The starting design was an antibody Fv with no reliably modelled position on its target, the acyl-coenzyme A thioesterase THEM4 from an Omnitrophica bacterium. All structures and effects described here came from computing and comparing predicted interfaces, and none was measured.

Target sequence, possibly a single domain: MKKLELKDDGFCFVCGKKNRFGLKIDFTLEKPDKISCEFTPQKQHQGYANIVHGGIIGLILDEAMVQLLWKQGKLAVTADFQMRLREAAYTGEKLNFCARITKRKKRLIHTEATCCNMRGGIIAHAQAKCVLV

Starting design: VH: EVQLQQSGAELVKPGASVKLSCTASGFTITGYFLHWVKQRPEQGLEWIGRIFPKFELIKYDPKFQGKATITADTSSNTAYLQLSSLTSEDTAVYYCARITSNDYWGQGTTLTVSS VL: DIVLTQSQKFMSTSVGDRVSVTCKASQNVEKDMAWYQQKPGQSPKALIYSATRLTSGVPDRFTGSGSGTDFTLTISNVQSEDLAEYFCQQSYSFPTTFGGGTKLEIK

The predicted pose of the binder on its target:
């Protein structure tokens, strides 16, 4: 992969504070290799009536895995992202997201992430392969 | 099918510690949150905390910080609740639960702390 | 901590009646409210989650309503097996908390 200049200008759709249309999610490092956040989807984030759009869940899962690497000072791009939706999430329901690094093989970093509701029901699980630049 | 089998009743003295167990069958605990709940007749239900073994995520009600220790052993498919420095306030029934769109509760373990 | 108040500690009813159990939260919990049933000598059983959604296998004579701070569990056509204590639970904020319970007696 060619060398990329990766910059944060505050307009990330998920975490950017300057993006008025963004989700403005704050991610918290729980451990050096684990990160988390909370988000309560609203009506504008639905797919079918009252059901959170799976793509909203997916982009938060992806961002959690990227943010984890970024906060470790690692510059990486997502090469592969897979998600399985297990249960529906409903608008107005607070969700918890967590991501961790599962292994590293040379410049390839494997990550995984999970979305759950506050009761502990698992909404979705994702895995990604990220390549150091 | 899905079952949570809890350890038997305990009678212990004040100041001691106890470790309660909750063994799952019909599923693997690694990929689920397991909760611990305390029930006393006059105090009702109190959430102690939960564990998600896959990510080693443990969260406690602050009232149980230092009192309760939640662990899991994925090789035996068992979650544990350890209670330390026992007092009469710890006399209760303790439940473990897997909570999803279909929740499953263990049968409860009666702990009696008596001098 | 978010305090959940179930103002009625006891309710008495007859088979075939309609009863409502109320729960008031000390602050806005949006729709993150669940209802549990506990029959004598048994573990709790979830009836309703996300304020209005039935758990699998629960009869549709149980309905949940409300959002924000005021929530209701309604039992239509009460049956003798509905003799139990009913608890609300919020999962909006940690620690998750339970209401004090409402004992439903069937005369």
């Amino acid at each position: 992969m060619k060398k990329l200049e990766l910059k944060d200008d505050g307009f990330c759709f998920v975490c950017g504070k300057k993006n008025r249309f963004g989700l403005k999610i704050d991610f918290t490092l729980e451990k050096p290799d684990k990160i988390s956040c909370e988000f309560t989807p609203q009506k504008q984030h639905q797919g079918y009536a009252n059901i959170v759009h799976g793509g909203i869940i997916g982009l938060i899962l992806d961002e959690a895995m990227v943010q984890l690497l970024w906060k470790q000072g690692k510059l990486a791009v997502t090469a592969d992202f897979q998600m399985r939706l297990r249960e529906a999430a409903y608008t107005g329901e607070k969700l918890n997201f967590c991501a961790r690094i599962t292994k590293r093989k040379k410049r390839l970093i494997h990550t995984e992430a999970t979305c759950c509701n506050m009761r502990g029901g698992i909404i979705a699980h994702a895995q990604a392969k990220c390549v150091l630049v | 099918e899905v079952q949570l089998q809890q350890s038997g009743a305990e009678l212990v003295k004040p100041g001691a510690s106890v470790k309660l167990s909750c063994t799952a069958s019909g599923f693997t605990i690694t990929g689920y949150f397991l909760h611990w709940v305390k029930q006393r007749p006059e105090q009702g239900l109190e959430w102690i905390g939960r564990i998600f073994p896959k990510f080693e995520l443990i969260k406690y009600d602050p009232k149980f910080q230092g009192k309760a220790t939640i662990t899991a052993d994925t090789s035996s498919n068992t979650a544990y609740l350890q209670l330390s420095s026992l007092t009469s306030e710890d006399t209760a029934v303790y439940y473990c639960a897997r909570i999803t769109s279909n929740d499953y509760w263990g049968q409860g373990t009666t702990l009696t702390v008596s001098s | 901590d978010i305090v959940l108040t179930q103002s009625q500690k006891f309710m008495s009813t007859s088979v075939g009646d309609r009863v409502s159990v109320t729960c008031k939260a000390s602050q806005n919990v949006e729709k993150d409210m669940a209802w549990y049933q506990q029959k004598p000598g048994q573990s709790p059983k979830a009836l309703i989650y996300s304020a209005t959604r039935l758990t699998s296998g629960v009869p549709d004579r149980f309905t949940g309503s409300g959002s924000g701070t005021d929530f209701t569990l309604t039992i239509s056509n009460v049956q003798s097996e509905d003799l139990a204590e009913y608890f609300c639970q919020q999962s909006y904020s940690f620690p998750t908390t339970f209401g004090g319970g409402t004992k439903l007696e069937i005369k």

Binder residues are marked HC (heavy chain) or LC (light chain), and unmarked residues belong to the target. Numbering is sequential along each chain. Each mutant was made from, and compared with, the best design so far, called the reference.

## Mutant 1: HC 54 and LC 32

The first mutant had tyrosine in place of HC Lys54 in CDR-H2 and arginine in place of LC Asp32 in CDR-L1. Neither original residue had assignable contacts. It was a poorer predicted binder than the start, and its placement was too uncertain to explain why.

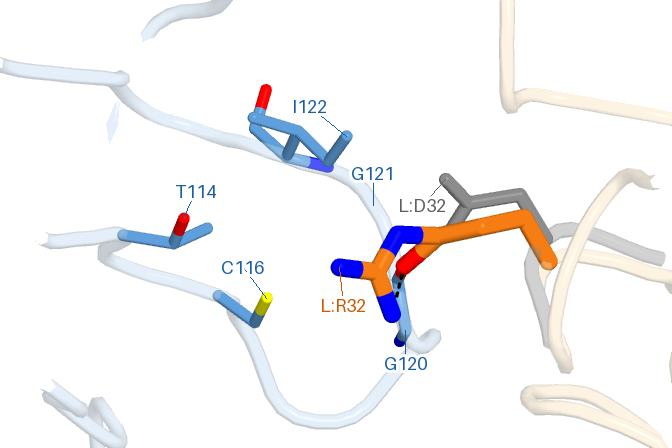
Arginine in place of LC Asp32 near target Thr114, Cys116 and Ile122, with the old binder laid onto the new pose (old side chain gray, new orange, target blue). Only one of the repeated predictions is pictured each time, with dashes for its possible hydrogen bonds; the text counts only contacts that most of the models share.

## Mutant 2: HC 54 and HC 99

Arginine in place of HC Lys54 was paired with serine in place of HC Ile99 in CDR-H3, again with no known contacts to lose. Predicted binding was about the same, and neither was kept. The model did, however, show HC Arg54 forming a salt bridge with Glu112, close to the like-charged Arg100, and HC Ser99 sharing a backbone hydrogen bond with Gly121.

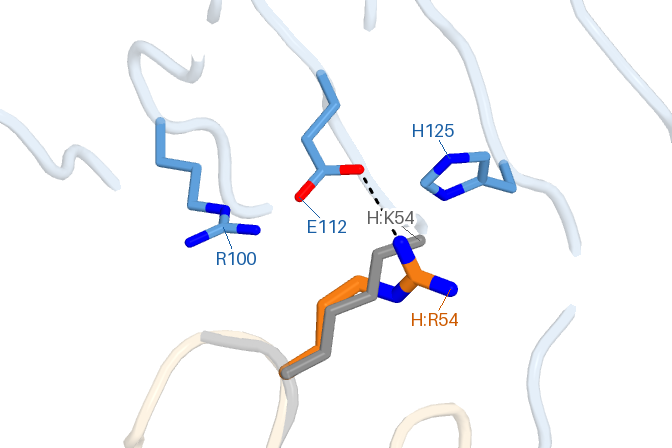
Arginine in place of HC Lys54, with target Arg100, Glu112 and His125.

## Mutant 3: LC 92

Glycine was put in place of LC Tyr92, a CDR-L3 residue whose partners were unknown. The predicted effect was negative. Glycine can loosen a loop, but no dependable complex emerged to support that explanation.

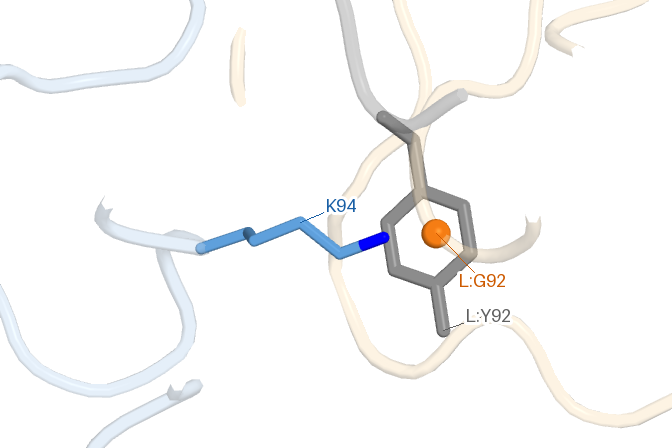
Glycine in place of LC Tyr92, with target Lys94.

## Mutant 4: HC 54 and HC 99

The still unplaced reference next received arginine in place of HC Lys54 and glutamate in place of HC Ile99. This mutant was predicted to bind more weakly, and its position was unresolved. It differed from mutant 2 only at HC 99, suggesting that an acid suited that site less than serine did.

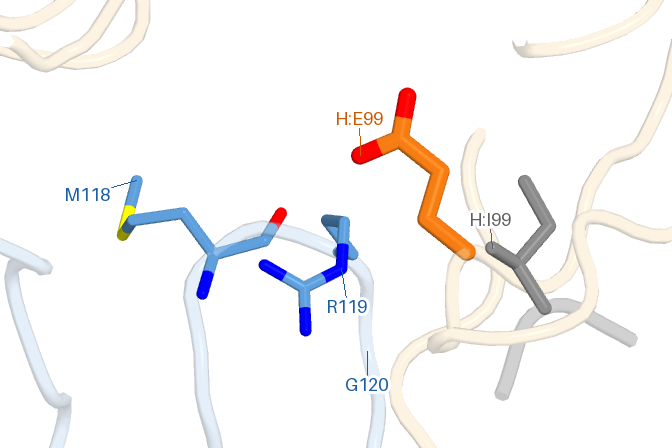
Glutamate in place of HC Ile99, with target Met118, Arg119 and Gly120.

## Mutant 5: LC 50 and LC 53

Asparagine went in place of both LC Ser50 and LC Arg53, CDR-L2 residues without established contacts. The result was a predicted loss, with no trustworthy structure to account for it.

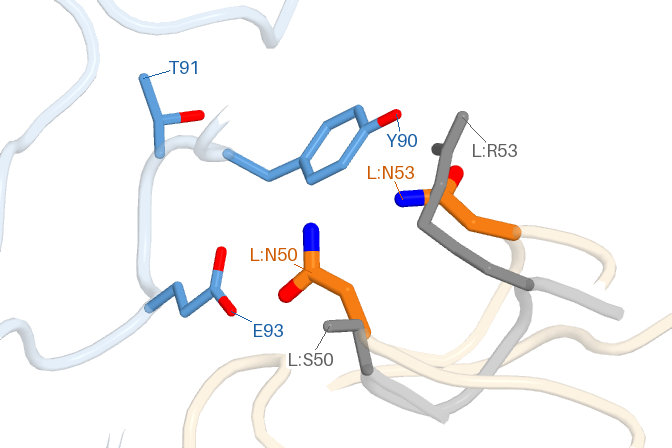
Asparagines in place of LC Ser50 and LC Arg53, with target Tyr90, Thr91 and Glu93.

## Mutant 6: HC 54

Arginine in place of HC Lys54, whose contacts were undefined, was now tried alone. The mutant was a better predicted binder and became the reference.

HC Arg54 lay against Glu112 and formed a salt bridge with it, despite the nearby Arg100. Its broad guanidinium group may have engaged the carboxylate better than lysine's amine could. By comparison, the HC 99 substitutions in mutants 2 and 4 had apparently masked this benefit.

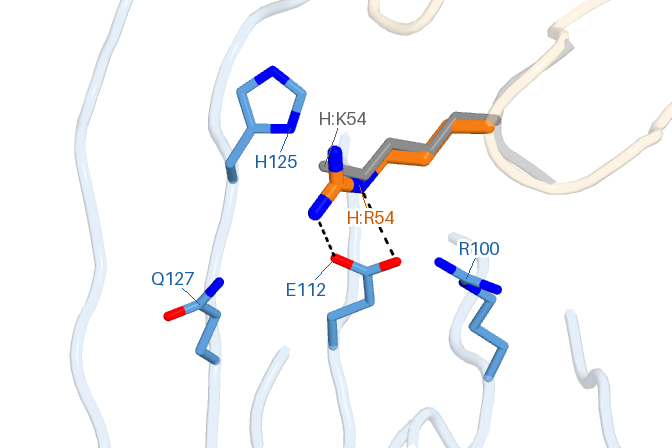
Arginine in place of HC Lys54, with target Arg100, Glu112, His125 and Gln127.

## Mutant 7: HC 32 and HC 52

This mutant had glutamate in place of HC Tyr32 in CDR-H1 and tyrosine in place of HC Phe52 in CDR-H2. The old tyrosine had no consistent partner, while the phenylalanine rested on Thr114 and Ile122. The predicted gain was large, and both substitutions were carried forward.

HC Glu32 formed a salt bridge with Arg86. HC Tyr52 preserved the ring packing and added a hydrogen bond to Thr114. Nearby, the backbone of HC Gly31 bonded to Arg86, and HC Arg54 met His125 and was no longer close to Arg100. Each substitution supplied a polar partner for a target side chain, so either or both could have been responsible.

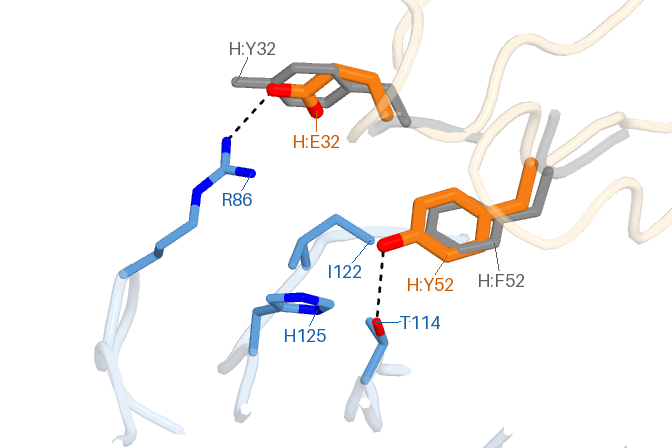
Tyrosine in place of HC Phe52 and glutamate in place of HC Tyr32, with target Arg86, Thr114 and Ile122.

## Mutant 8: HC 52

Glycine in place of HC Tyr52 removed the side chain that touched Thr114 and Ile122. The mutant was predicted to bind far more weakly. Glycine made no lasting contact, and HC Arg54 lost its packing against Glu112. HC Phe55 reached Thr114, but such adjustments apparently could not replace the tyrosine.

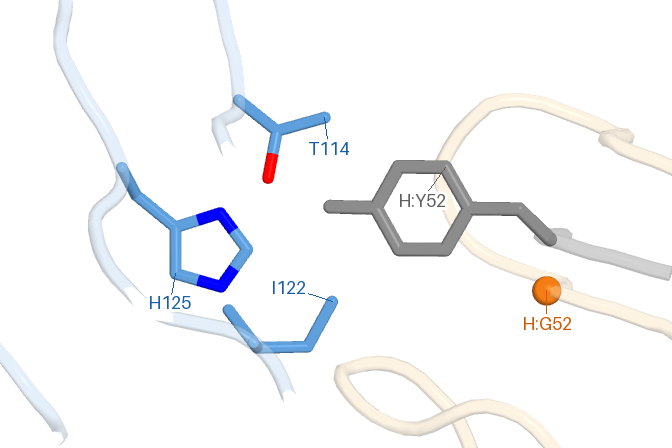
Glycine in place of HC Tyr52, with target Thr114, Ile122 and His125.

## Mutant 9: HC 55 and HC 99

Glutamine was put in place of both HC Phe55 and HC Ile99. The CDR-H2 phenylalanine had covered the strand residues Cys98, Ala99, Arg100, Glu112 and Ala113, and the isoleucine had leaned on Arg119. Predicted binding was essentially unchanged, so the reference stood.

HC Gln55 retained a backbone hydrogen bond to Lys34, packed against Cys98 and Arg100, and bonded to the Cys98 backbone. HC Gln99 only grazed the target, and HC Arg54 lost its salt bridge. The added hydrogen bond may have offset these losses.

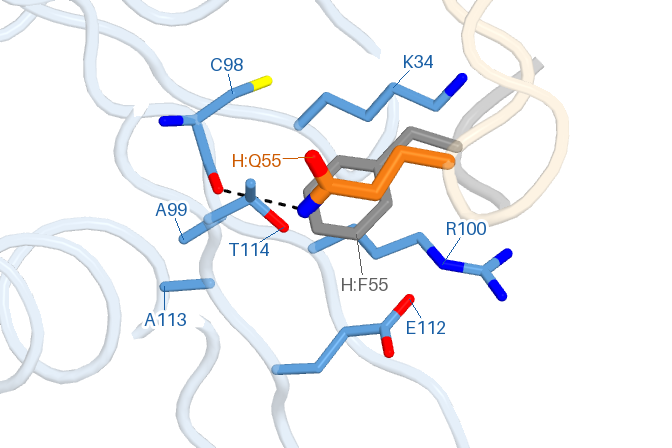
Glutamine in place of HC Phe55, with target Lys34, Cys98, Arg100 and Glu112.

## Mutant 10: HC 33 and HC 57

Methionine in place of HC Phe33 in CDR-H1 accompanied isoleucine in place of HC Leu57 in CDR-H2. The ring had contacted Cys116, Gly120 and Ile122, and the leucine Cys98. The predicted effect was neutral, and neither was retained. Of those contacts only the one with Ile122 disappeared, suggesting that other hydrophobic side chains could do similar work.

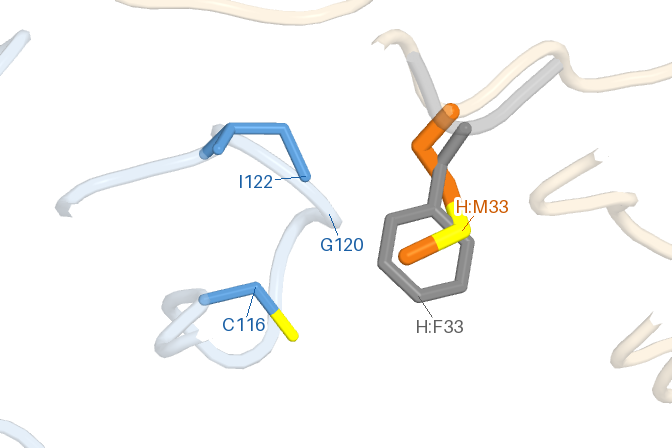
Methionine in place of HC Phe33, with target Cys116, Gly120 and Ile122.

## Mutant 11: LC 32 and LC 96

Tyrosine went in place of LC Asp32, which had brushed Glu93 and Lys94, and of LC Thr96 in CDR-L3, which had no regular contact. Predicted to bind more tightly, this mutant became the reference.

LC Tyr32 packed against Met118 and hydrogen-bonded to the Lys94 backbone, while LC Tyr96 packed against Arg119 and bonded to the Met118 backbone. LC Arg53 gained a salt bridge with Glu93, although HC His35 and HC Arg50 lost bonds to the target backbone. The larger side chains probably reached surfaces the short ones could not, and removing an acid near Glu93 may also have helped. Their separate contributions were not resolved.

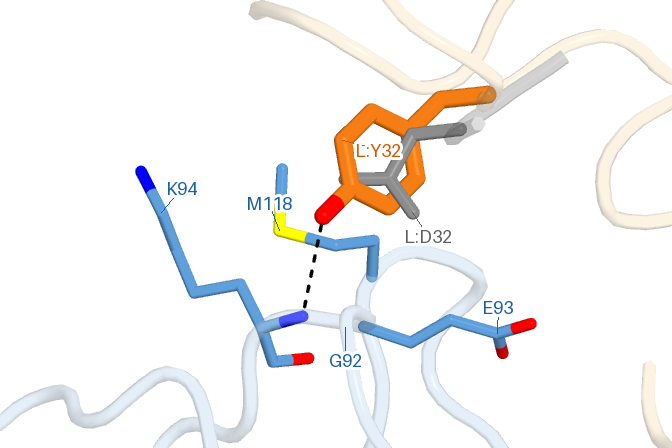
Tyrosine in place of LC Asp32, with target Glu93, Lys94 and Met118.

## Mutant 12: HC 103 and LC 50

Asparagine in place of HC Asp103 in CDR-H3 was combined with aspartate in place of LC Ser50. The original aspartate had formed a salt bridge with Arg119, and the serine a hydrogen bond with Glu93. A large predicted loss followed.

HC Asn103 no longer held the target. LC Asp50 paired with Arg119 but sat near the like-charged Glu93. Hydrogen bonds from HC Thr100 and LC Tyr36 to Arg119 vanished, as did one from HC Ser101 to Glu87. Relocating the charge seemed to have disrupted a whole network, though neither substitution could be blamed alone.

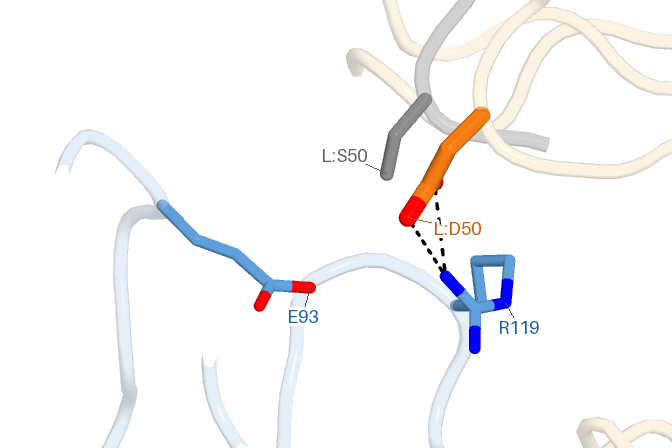
Aspartate in place of LC Ser50, with target Glu93 and Arg119.

## Mutant 13: HC 30 and HC 31

CDR-H1 received serine in place of HC Thr30, which had no stable contact, and aspartate in place of HC Gly31, whose backbone bonded to Arg86. The prediction scarcely moved, and the reference was kept. HC Ser30 remained unengaged and HC Asp31 made the same backbone bond, which presumably depended little on the side chain.

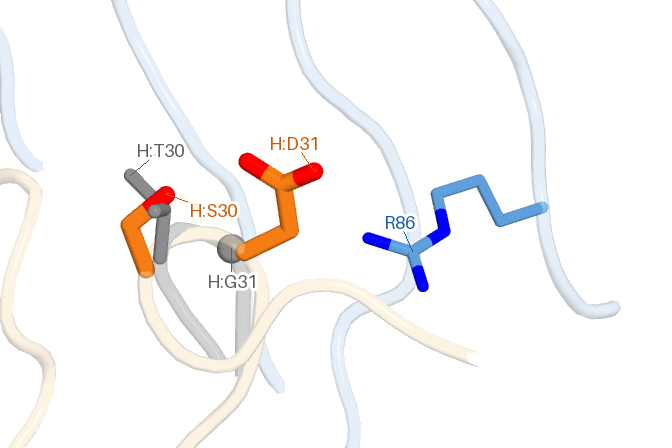
Aspartate in place of HC Gly31 and serine in place of HC Thr30, with target Arg86.

## Mutant 14: HC 54 and HC 100

This mutant carried glutamine in place of HC Arg54 and lysine in place of HC Thr100 in CDR-H3. The arginine had engaged Glu112 and His125, and the threonine backbone Arg119. It was a much poorer predicted binder and could no longer be placed reliably. Losing the charge facing Glu112, or adding one beside Arg119, were plausible but unconfirmed causes.

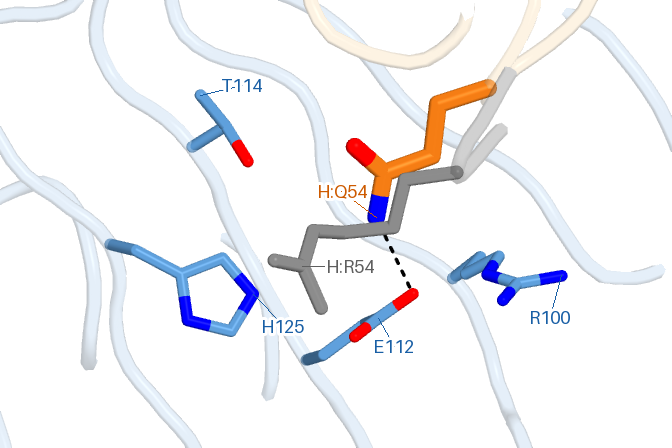
Glutamine in place of HC Arg54, with target Arg100, Glu112 and His125.

## Mutant 15: HC 99

Aspartate alone was put in place of HC Ile99, which had rested against Arg119. The predicted effect was strongly negative, and the complex lost its defined arrangement. An acid near arginine might seem attractive, but glutamate had also fared badly here. Perhaps burying another carboxylate, with HC Asp103 already pairing with Arg119, cost more than it returned.

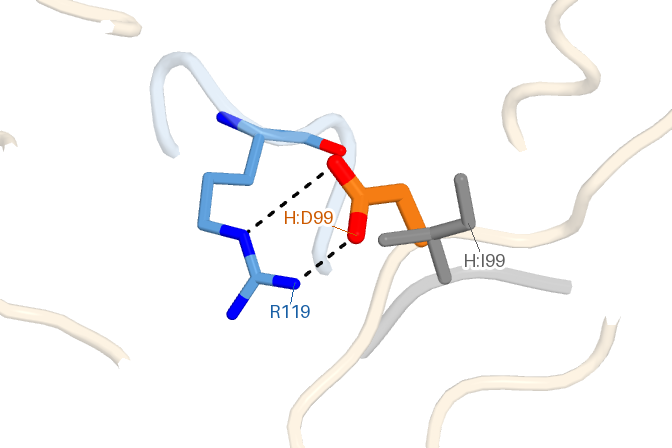
Aspartate in place of HC Ile99, with target Arg119.

## Mutant 16: HC 52 and LC 49

Phenylalanine in place of HC Tyr52 came with glycine in place of the framework residue LC Tyr49. The former tyrosine had hydrogen-bonded to Thr114, and the latter had flanked Arg119. The mutant was predicted to bind more weakly.

HC Phe52 still packed against Thr114 and Ile122 but lacked the hydrogen bond. LC Gly49 had no persistent contact, and HC Thr100 and HC Ser101 lost their bonds to the target. Either the missing hydroxyl or the reduced support around Arg119 could have contributed.

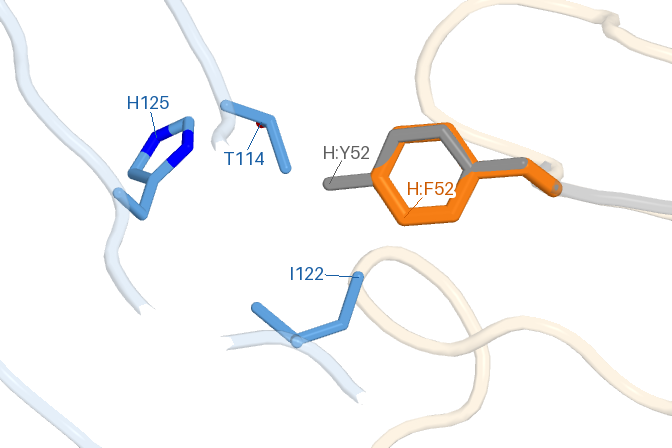
Phenylalanine in place of HC Tyr52, with target Thr114, Ile122 and His125.

## The final design and what the predictions favored

Mutant 11 was the best overall and a far better predicted binder than the start, with a confidently modelled interface. It carried HC Glu32, HC Tyr52, HC Arg54, LC Tyr32 and LC Tyr96.

Final design: VH: EVQLQQSGAELVKPGASVKLSCTASGFTITGEFLHWVKQRPEQGLEWIGRIYPRFELIKYDPKFQGKATITADTSSNTAYLQLSSLTSEDTAVYYCARITSNDYWGQGTTLTVSS VL: DIVLTQSQKFMSTSVGDRVSVTCKASQNVEKYMAWYQQKPGQSPKALIYSATRLTSGVPDRFTGSGSGTDFTLTISNVQSEDLAEYFCQQSYSFPYTFGGGTKLEIK

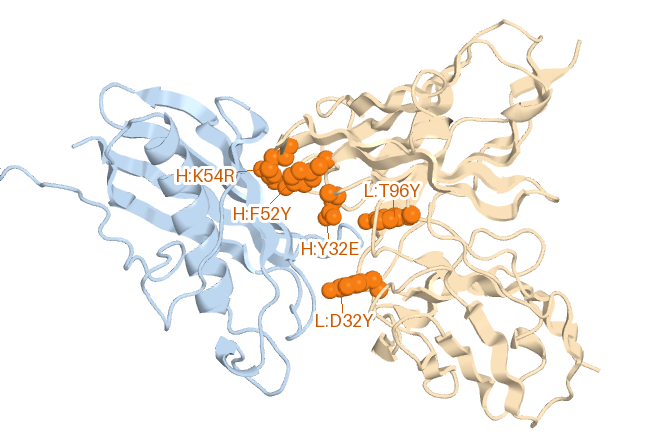
The final complex, with the target pale blue, the binder pale orange and side chains that differ from the start as orange spheres.

The predictions favored a binder that enclosed the target's Arg119 loop with both chains. HC Asp103 supplied the countercharge, the HC Thr100 backbone and LC Tyr36 supplied hydrogen bonds, and HC Ile99 and tyrosines at LC 32, 49 and 96 supplied packing. Along the target's strands, they favored tyrosine at HC 52 over Thr114 and arginine at HC 54 beside Glu112. The preferred design also matched Arg86 with an acid at HC 32, and Glu93 with serine at LC 50 and arginine at LC 53.

HC 30, 31, 33, 55 and 57 tolerated the paired substitutions tried. The predictions argued against an acid at HC 99, glycine at HC 52, moving the negative charge from HC 103 to LC 50, and moving the positive charge from HC 54 to HC 100. A nearby opposite charge on the target was not enough to make a charged substitution favorable.